Nanobody substitutions against Pseudomonas 5-amino-6-(5-phosphoribosylamino)uracil reductase

Target sequence: MNKPYVIIHTLTSLDGRIHNIDLPQFDSAALQYEQLALHADQQVFNIQCYLNGRVTTDDNNTFYHEPDVNESVDPVLEGDFVAHAKVSMHYASIDPSGRLGWQENFVDYGTRRAHMVSVLTEGAGNAYKDLLRSLGISYVIAGQDSLDNTLVLQKLATLFGMERVMIGGGGVLN

Starting nanobody, numbered sequentially along the chain: DVQLQASGGGSVQAGGSLRLSCVASQNLLLFFVIGWYRQVPGSQRERVALIKDDRINYAGSVEGRFTISRDNAKNSIYLQMNNLKPEDSAVYYCRANSFFSYWGQGTQVTVSS

The predicted pose of the binder on its target:
């Protein structure tokens, strides 16, 4: 039904794995492509969400910080949590069990601010969901033991109005 | 075109110090997470340290002994390695990371007991 248009921005070999590419023309084009895709003054793709896996997020944003959870909190409300639905861009992280140590609710790309959406399964703990709520970080719950990729995209579209989602490299959907 | 050049490796006795340097051909420090990784033969590369803006991360095995730093005017990052141990022996690589990874050539660090 209502799904965003997905832009896959990775280079993979025929075996479907991501490899280092040692081509000078590609390196220059890749840098220009990133600047054109993510910075506010370069609206070539008009994406509403940049979606990445946990390791990519730790490498670039959360820097392997341990989440500052409080295990003594009361149960949070059941279901999804939406904090910043009507912003121009989101950063979504695939984090099924809730391991990322966010300390703020946004990432900046030049003049463009992307607000966080955490993609969880039912495996994420109550204290982690409480932390996300306290930081103003939206989350969607999409699966029991493993991630339901279709449900992720459906929830991003319905809860946030996302029409175009860019998927980064390394362990992402599809 | 993004190029990284790492240098400063060598041999040292345990307890000694070395300083690695990585020079970028362009001003990479504004857009990329820059890091040091190391690899022993037969193993995967492991993260040693990351830096972006004022945020820094160290692997637990090197925290307190290694210091990553940068000099934006020289498009350079450094890894000061103090109190070196034989298990720190490896080829060290610098990396510029965003959508894609750009790796420098490795520099060998050898720590003898």
């Amino acid at each position: 039904m209502n799904k965003p248009y997905v832009i896959i921005h990775t280079l993979t070999s025929l075996d479907g794995r991501i490899h280092n590419i040692d081509l000078p023309q590609f390196d220059s084009a890749a840098l220009q492509y990133e600047q054109l895709a993510l910075h506010a003054d370069q609206q070539v793709f008009n994406i509403q969400c940049y979606l990445n896996g946990r390791v990519t997020t730790d490498d670039n944003n959360t820097f392997y910080h341990e989440p500052d959870v409080n295990e003594s909190v009361d149960p949070v409300l059941e279901g999804d949590f939406v904090a910043h639905a009507k912003v121009s861009m989101h950063y979504a992280s695939i984090d099924p069990s809730g391991r990322l140590g966010w300390q703020e609710n946004f990432v900046d790309y030049g003049t463009r601010r992307a607000h966080m959406v955490s993609v969880l399964t039912e495996g994420a703990g109550n204290a982690y969901k409480d932390l996300l709520r306290s930081l103003g970080i939206s989350y969607v719950i999409a699966g029991q033991d493993s991630l339901d990729n279709t449900l992720v995209l459906q929830k991003l579209a319905t809860l946030f109005g996302m029409e175009r989602v860019m998927i980064g490299g390394g362990g992402v959907l599809n | 075109d993004v190029q990284l050049q790492a240098s400063g490796g060598g041999s040292v006795q345990a307890g000694g110090s070395l300083r690695l340097s990585c020079v970028a051909s362009q001003n990479l420090l504004l857009f990329f997470v820059i890091g040091w990784y190391r690899q022993v033969p037969g193993s995967q590369r492991e993260r040693v340290a990351l830096i972006k803006d004022d945020r820094i991360n160290y692997a637990g095995s090197v925290e307190g002994r290694f210091t990553i730093s940068r000099d934006n005017a020289k498009n350079s990052i450094y890894l000061q390695m103090n109190n070196l141990k034989p298990e720190d022996s490896a080829v060290y690589y610098c990396r510029a990371n965003s959508f894609f990874s750009y790796w420098g050539q490795g520099t060998q660090v050898t720590v003898s007991s």

All structures and binding effects here are computed predictions, and none comes from an experiment.

1. If we introduce F31V and N97Y, we see looser predicted binding. In the starting design, binder F31 in CDR1 has no stable contact, and N97 in CDR3 only grazes target D59 and N60. The variant cannot be placed reliably on the target, so contacts do not explain the loss. The starting sequence remains the working design.

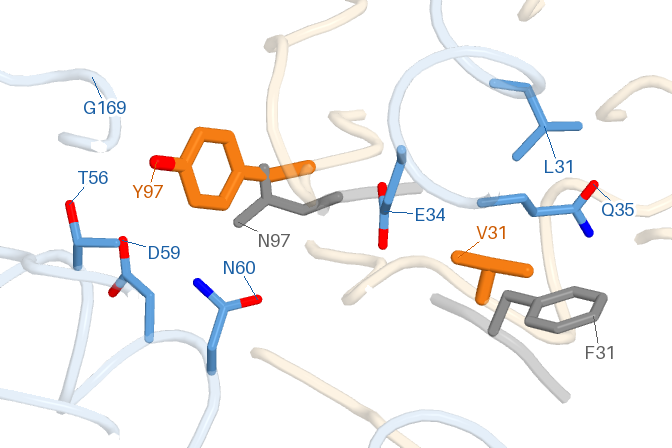
N97Y and F31V with target L31, E34, D59 and N60, showing old side chains in gray, new ones in orange and target residues in blue. In every panel, a dashed line is a polar contact in that particular model; some don't hold up in repeat predictions, and the text doesn't count them.

2. With N57F and F99S, predicted affinity is about retained, and neither is carried forward. Binder F99 sits in a largely hydrophobic pocket of target H9, Y33, E34, L38, Y50 and M166; serine trades that packing for hydrogen bonds to H9 and E34. Binder F57 still lies against target F63 and Y64 but loses the hydrogen bond to the F63 backbone. New polar contacts, including a salt bridge from binder R47 to target D59, may offset the losses.

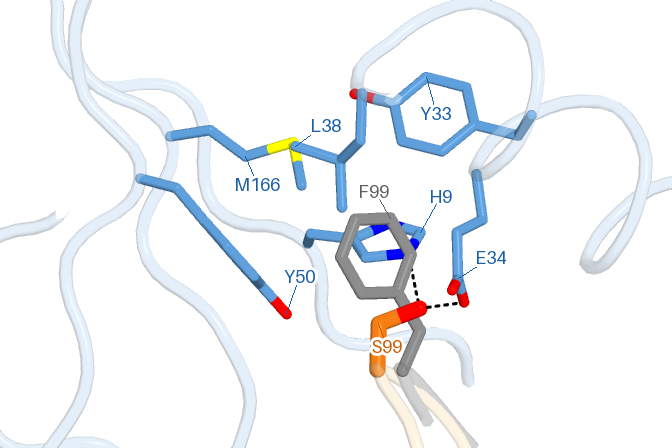
F99S with target H9, Y33, E34, L38, Y50 and M166.

3. In the modelled complex, the V33M, L50I and R55H variant binds more favorably and becomes the working design. The pose shifts, and binder residue 33 moves from target N60 and F63 to D59. Binder I50 keeps target D59 and Y64 but leaves F63, while binder H55 stays on F63 without arginine's hydrogen bond to the target N61 backbone. The fit around this helix and loop may be better, though no single substitution can be credited.

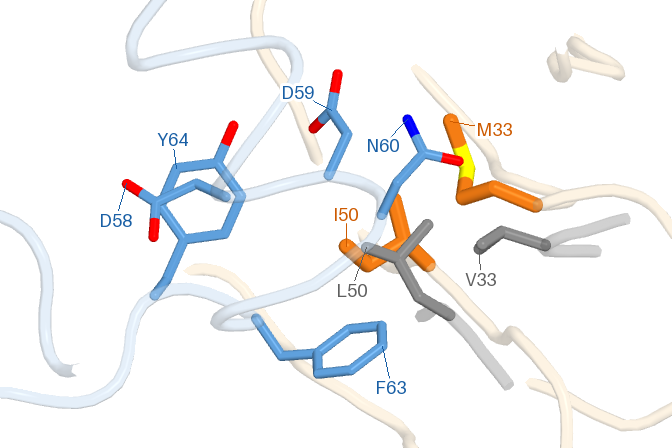
L50I and V33M with target D59, N60, F63 and Y64.

4. F99D is predicted to weaken binding greatly and is dropped. Binder F99 lies against target H9, Y33, E34, Y50 and M166, whereas the aspartate variant has no dependable pose. Burying a carboxylate among hydrophobic groups, next to acidic E34, probably costs much more than burying a neutral serine.

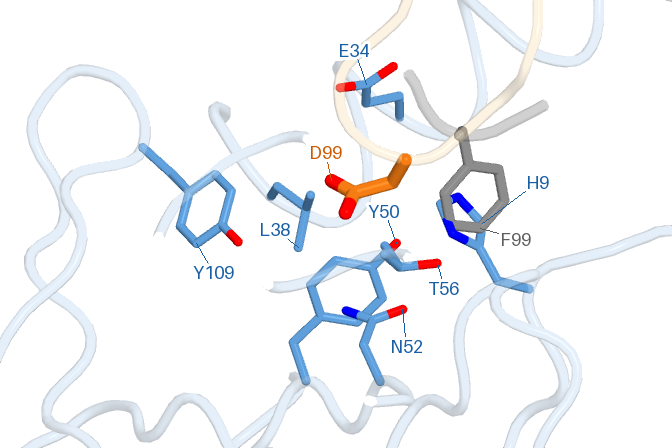
F99D with target H9, E34, L38 and Y50.

5. Next are I50V and F99A, and the result is a far looser predicted binder, which is set aside. Both shorten side chains that touch the target, binder I50 at target D59 and Y64 and binder F99 in the pocket. No convincing complex forms. Lost packing is a plausible cause, especially as the alanine side chain cannot hydrogen bond as serine does, but the two effects are not separated.

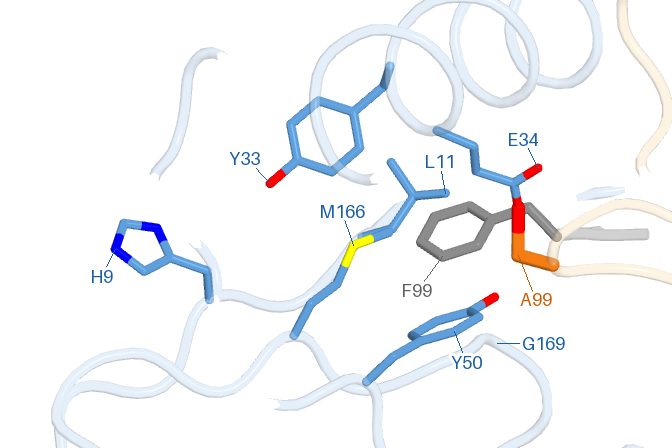
F99A with target H9, Y33, E34, Y50 and M166.

6. If we introduce I50T alone, computed binding is much looser, so isoleucine stays. Threonine is also branched, but smaller and polar, and the variant's placement is uncertain. This suggests that binder position 50 needs a sizeable nonpolar surface against target D59 and the Y64 ring.

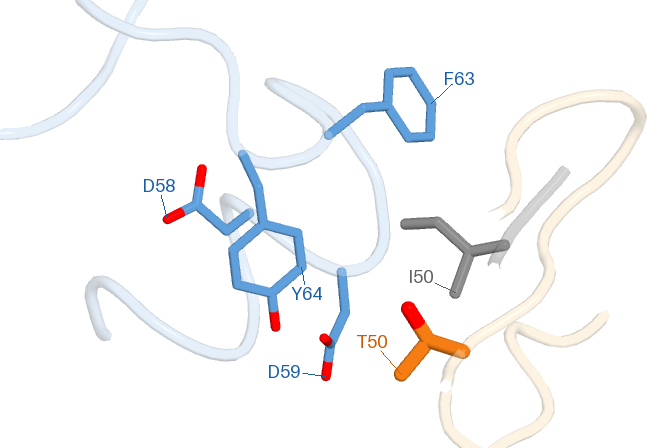
I50T with target D58, D59, F63 and Y64.

7. With F99D and F100D, predicted affinity is sharply diminished, and the pair is discarded. In the working design, F99 fills the pocket and F100 rests on target H9, L11 and A30. Two carboxylates replace these rings, and no reliable pose remains. F99D is already very damaging alone, so this says little about position 100.

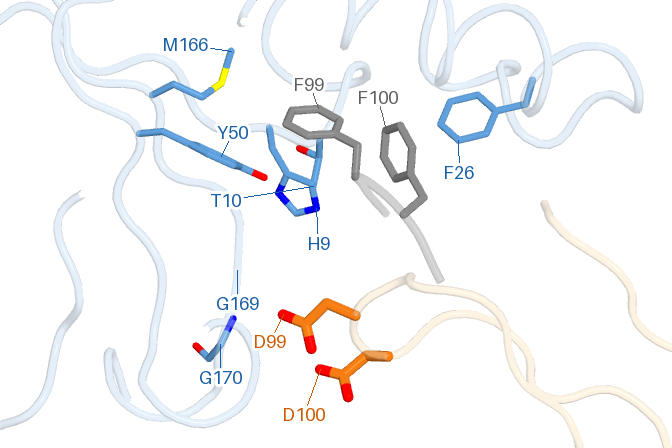
F99D and F100D, overlaid on the earlier design's pose, with target H9, T10, F26, Y50 and M166.

8. In the modelled complex, the F32S and I50T variant binds far less favorably and is not kept. Binder F32 touches target L31, and binder I50 touches target D59 and Y64; with both made small and polar, the binding mode is unresolved. I50T could account for the loss by itself, leaving the effect of F32S unknown.

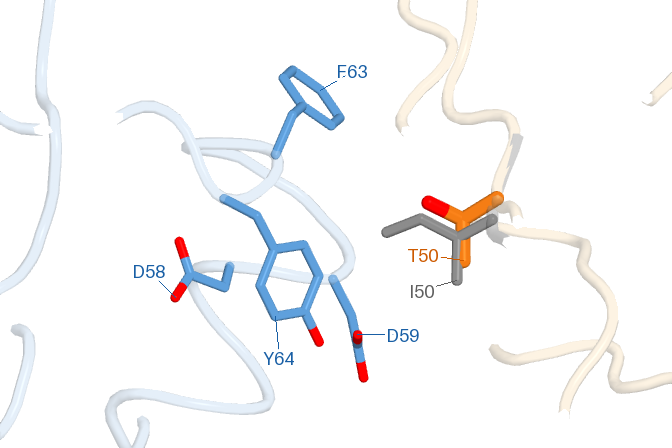
I50T with target D58, D59, F63 and Y64.

9. F99M is predicted to strengthen binding and enters the working design. In a shifted pose, binder M99 keeps phenylalanine's contacts with target H9, Y33, E34, Y50 and M166, and also reaches A37 and L38. Its backbone hydrogen bonds to target H9. A flexible nonpolar chain probably follows this pocket between helix and strands better than a rigid ring.

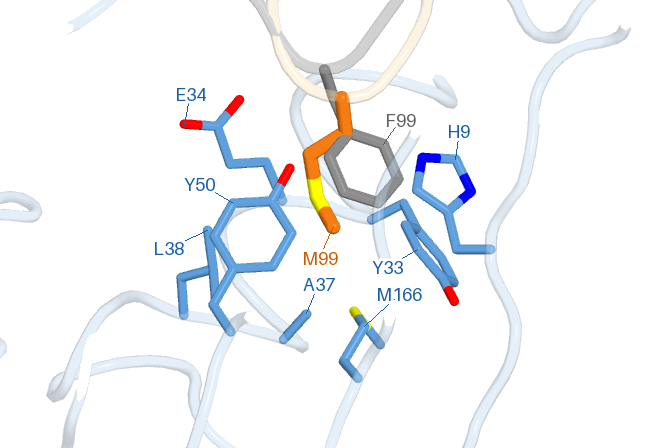
F99M with target H9, Y33, E34, A37, L38, Y50 and M166.

10. The substitutions evaluated here are S98N and Y102D, and they give a much looser predicted binder, so neither is kept. Beforehand, binder S98 hydrogen bonds to target E34, and binder Y102 just brushes target A30. Asparagine may fit poorly beside the pocket, or the new charge may be unwelcome, but there is no trustworthy pose to decide between these.

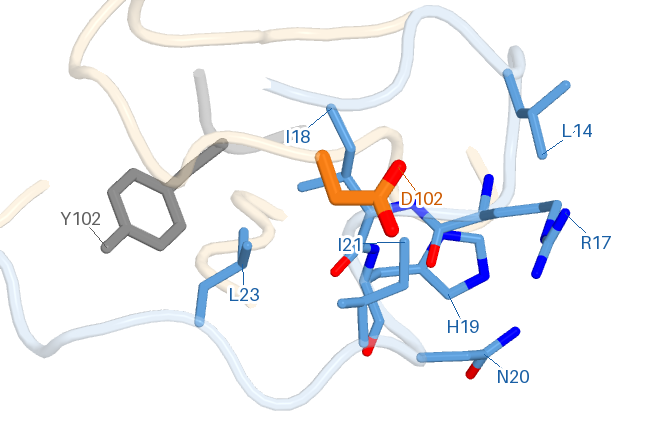
Y102D, overlaid on the earlier design's pose, with target R17, I18, I21 and L23.

11. If we introduce K52W and S101G, predicted binding is far looser, and the working design stands. Binder K52 hydrogen bonds to both the backbone and side chain of target N60. Tryptophan loses these bonds, staying on target F63 and reaching Q103. Binder residue 101 makes only glancing contact before and after. The pose moves, taking binder M33 and I50 off target D59 and binder R47 off target Y64, which suggests that lysine helps hold this patch in register.

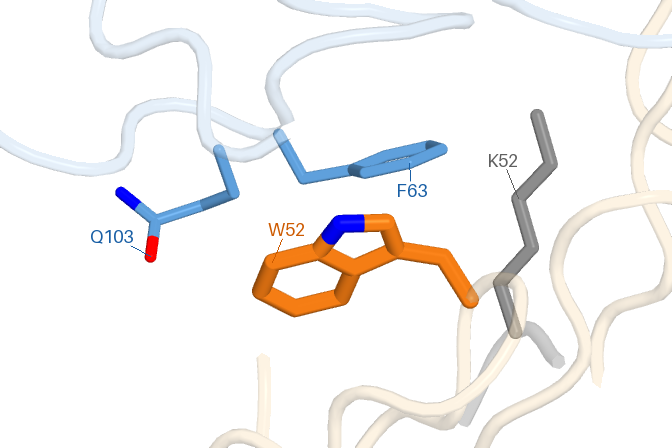
K52W with target F63 and Q103, the old binder overlaid on the new pose.

12. With F32W and S98G, predicted affinity improves, and both are carried forward. Binder F32 has no persistent contact at this stage, whereas W32 lies against target A30, L31 and E34 and hydrogen bonds to E34. Binder G98 gives up serine's bond to that glutamate. The pose shifts, and binder L28 meets target L31. The indole plausibly takes over the bond while covering more of the helix, with glycine perhaps making room.

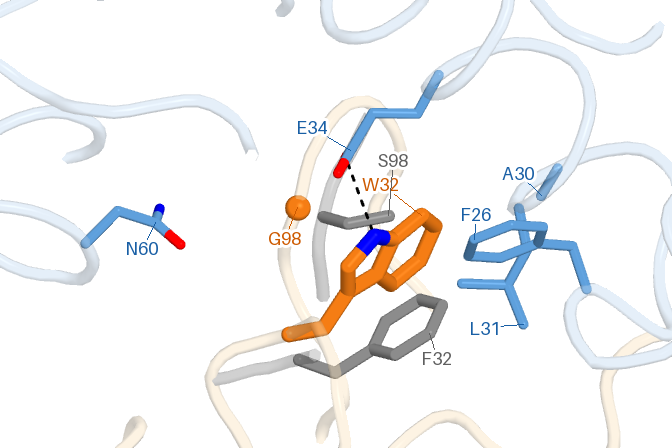
F32W and S98G with target F26, A30, L31, E34 and N60.

13. In the modelled complex, the I50K and Y102L variant binds far less favorably and is dropped. The working design has I50 against target D59 and Y64, and Y102 against target A30; the variant finds no well-defined placement. Although lysine could in principle pair with D59, the result fits a nonpolar preference at binder position 50. Y102L may also contribute.

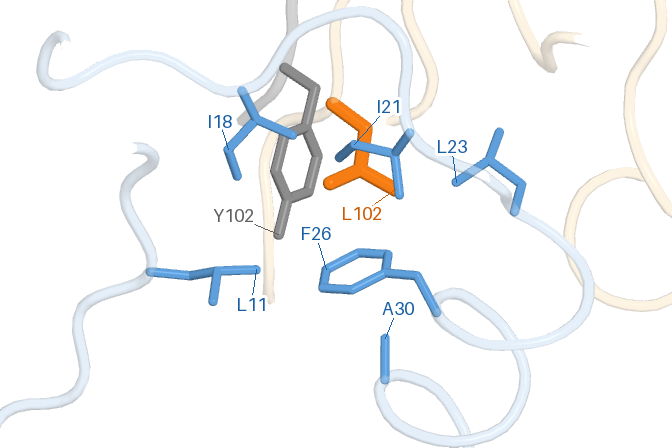
Y102L with target L11, I18, F26 and A30.

14. Q26N and N97D together strengthen predicted binding and join the working design. Binder N26 touches target D27 and S28, as glutamine does. Binder D97 turns a marginal contact with target N60 into a hydrogen bond, despite lying near the like-charged target D59. Binder D1 also settles onto target S28 and A29, while the binder M99 backbone loses a bond to target E34. The gains apparently outweigh the costs, but neither substitution is tested alone.

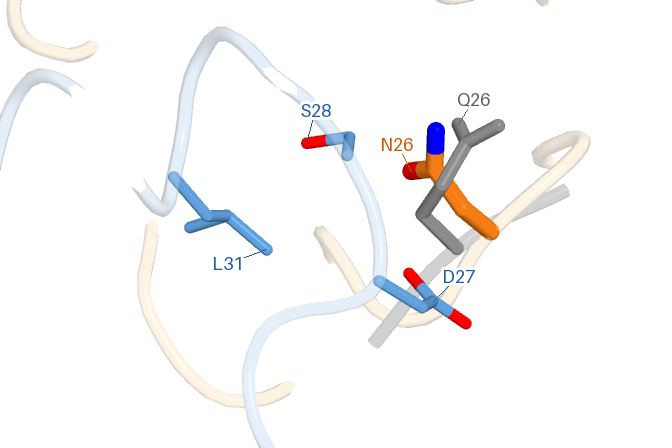
Q26N with target D27, S28 and L31.

15. Next is the reversion W32F, which yields a looser predicted binder, so tryptophan stays. Phenylalanine retains only target L31, losing A30 and E34 along with the hydrogen bond. Binder D1 also leaves target S28 and A29. This single substitution shows that W32 matters in its own right, probably through its larger ring and NH donor.

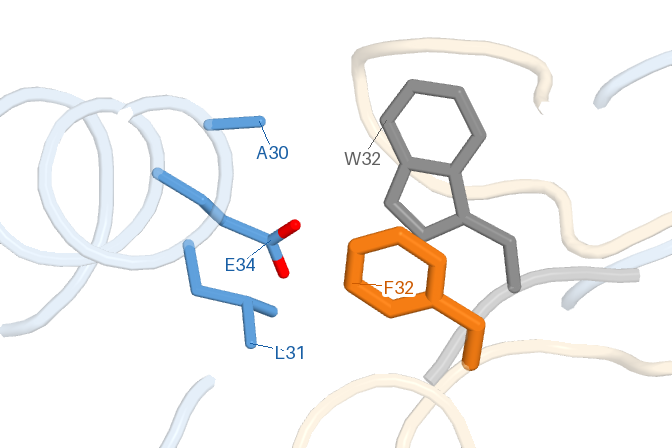
W32F with target A30, L31 and E34.

16. If we introduce M33L, G98L and Y102W, computed binding is much looser, and none is adopted. Binder L33 keeps the contact with target D59. Binder residue 98 goes from grazing target Y50 and N60 to lying on A30 and L31, while binder residue 102 loses A30. The pose shifts, and binder D1 and N26 come off target S28. Added bulk in CDR3 may displace the binder, though the cause is not isolated.

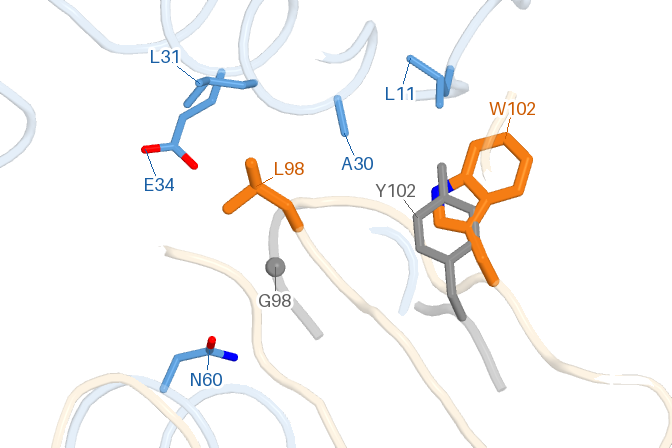
Y102W and G98L with target L11, A30, L31, E34 and N60.

The best design overall is variant 14, which is predicted to bind far better than the start and has a confidently modelled interface. It carries Q26N, F32W, V33M, L50I, R55H, N97D, S98G and F99M.

Final sequence: DVQLQASGGGSVQAGGSLRLSCVASNNLLLFWMIGWYRQVPGSQRERVAIIKDDHINYAGSVEGRFTISRDNAKNSIYLQMNNLKPEDSAVYYCRADGMFSYWGQGTQVTVSS

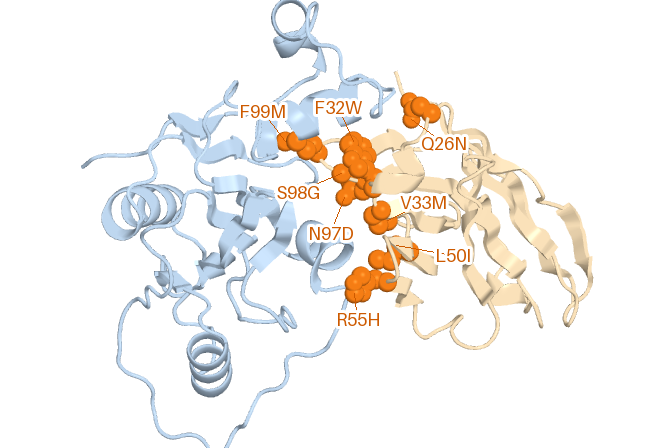
The whole final complex, with the target pale blue, the binder pale orange and side chains that differ from the start as orange spheres.

The predictions favor a binder that fills the pocket formed by target Y33, E34, A37, L38, Y50 and M166. Methionine is the best residue tried at binder position 99, with F100 beside it on target L11 and A30. Along the target's A30 to E34 helix, they favor tryptophan at binder position 32, supplying both a broad surface and a hydrogen bond. At target D59, N60, F63 and Y64, the favored arrangement has nonpolar binder I50 and M33, hydrogen bonds from binder K52 and D97 to N60, and a salt bridge from binder R95 to D59.

The predictions argue most directly against aspartate at binder position 99, threonine at 50 and a return to phenylalanine at 32. Tryptophan at 52, residues larger than serine at 98 and replacements for binder Y102 also fare badly, but those warnings rest on combined substitutions.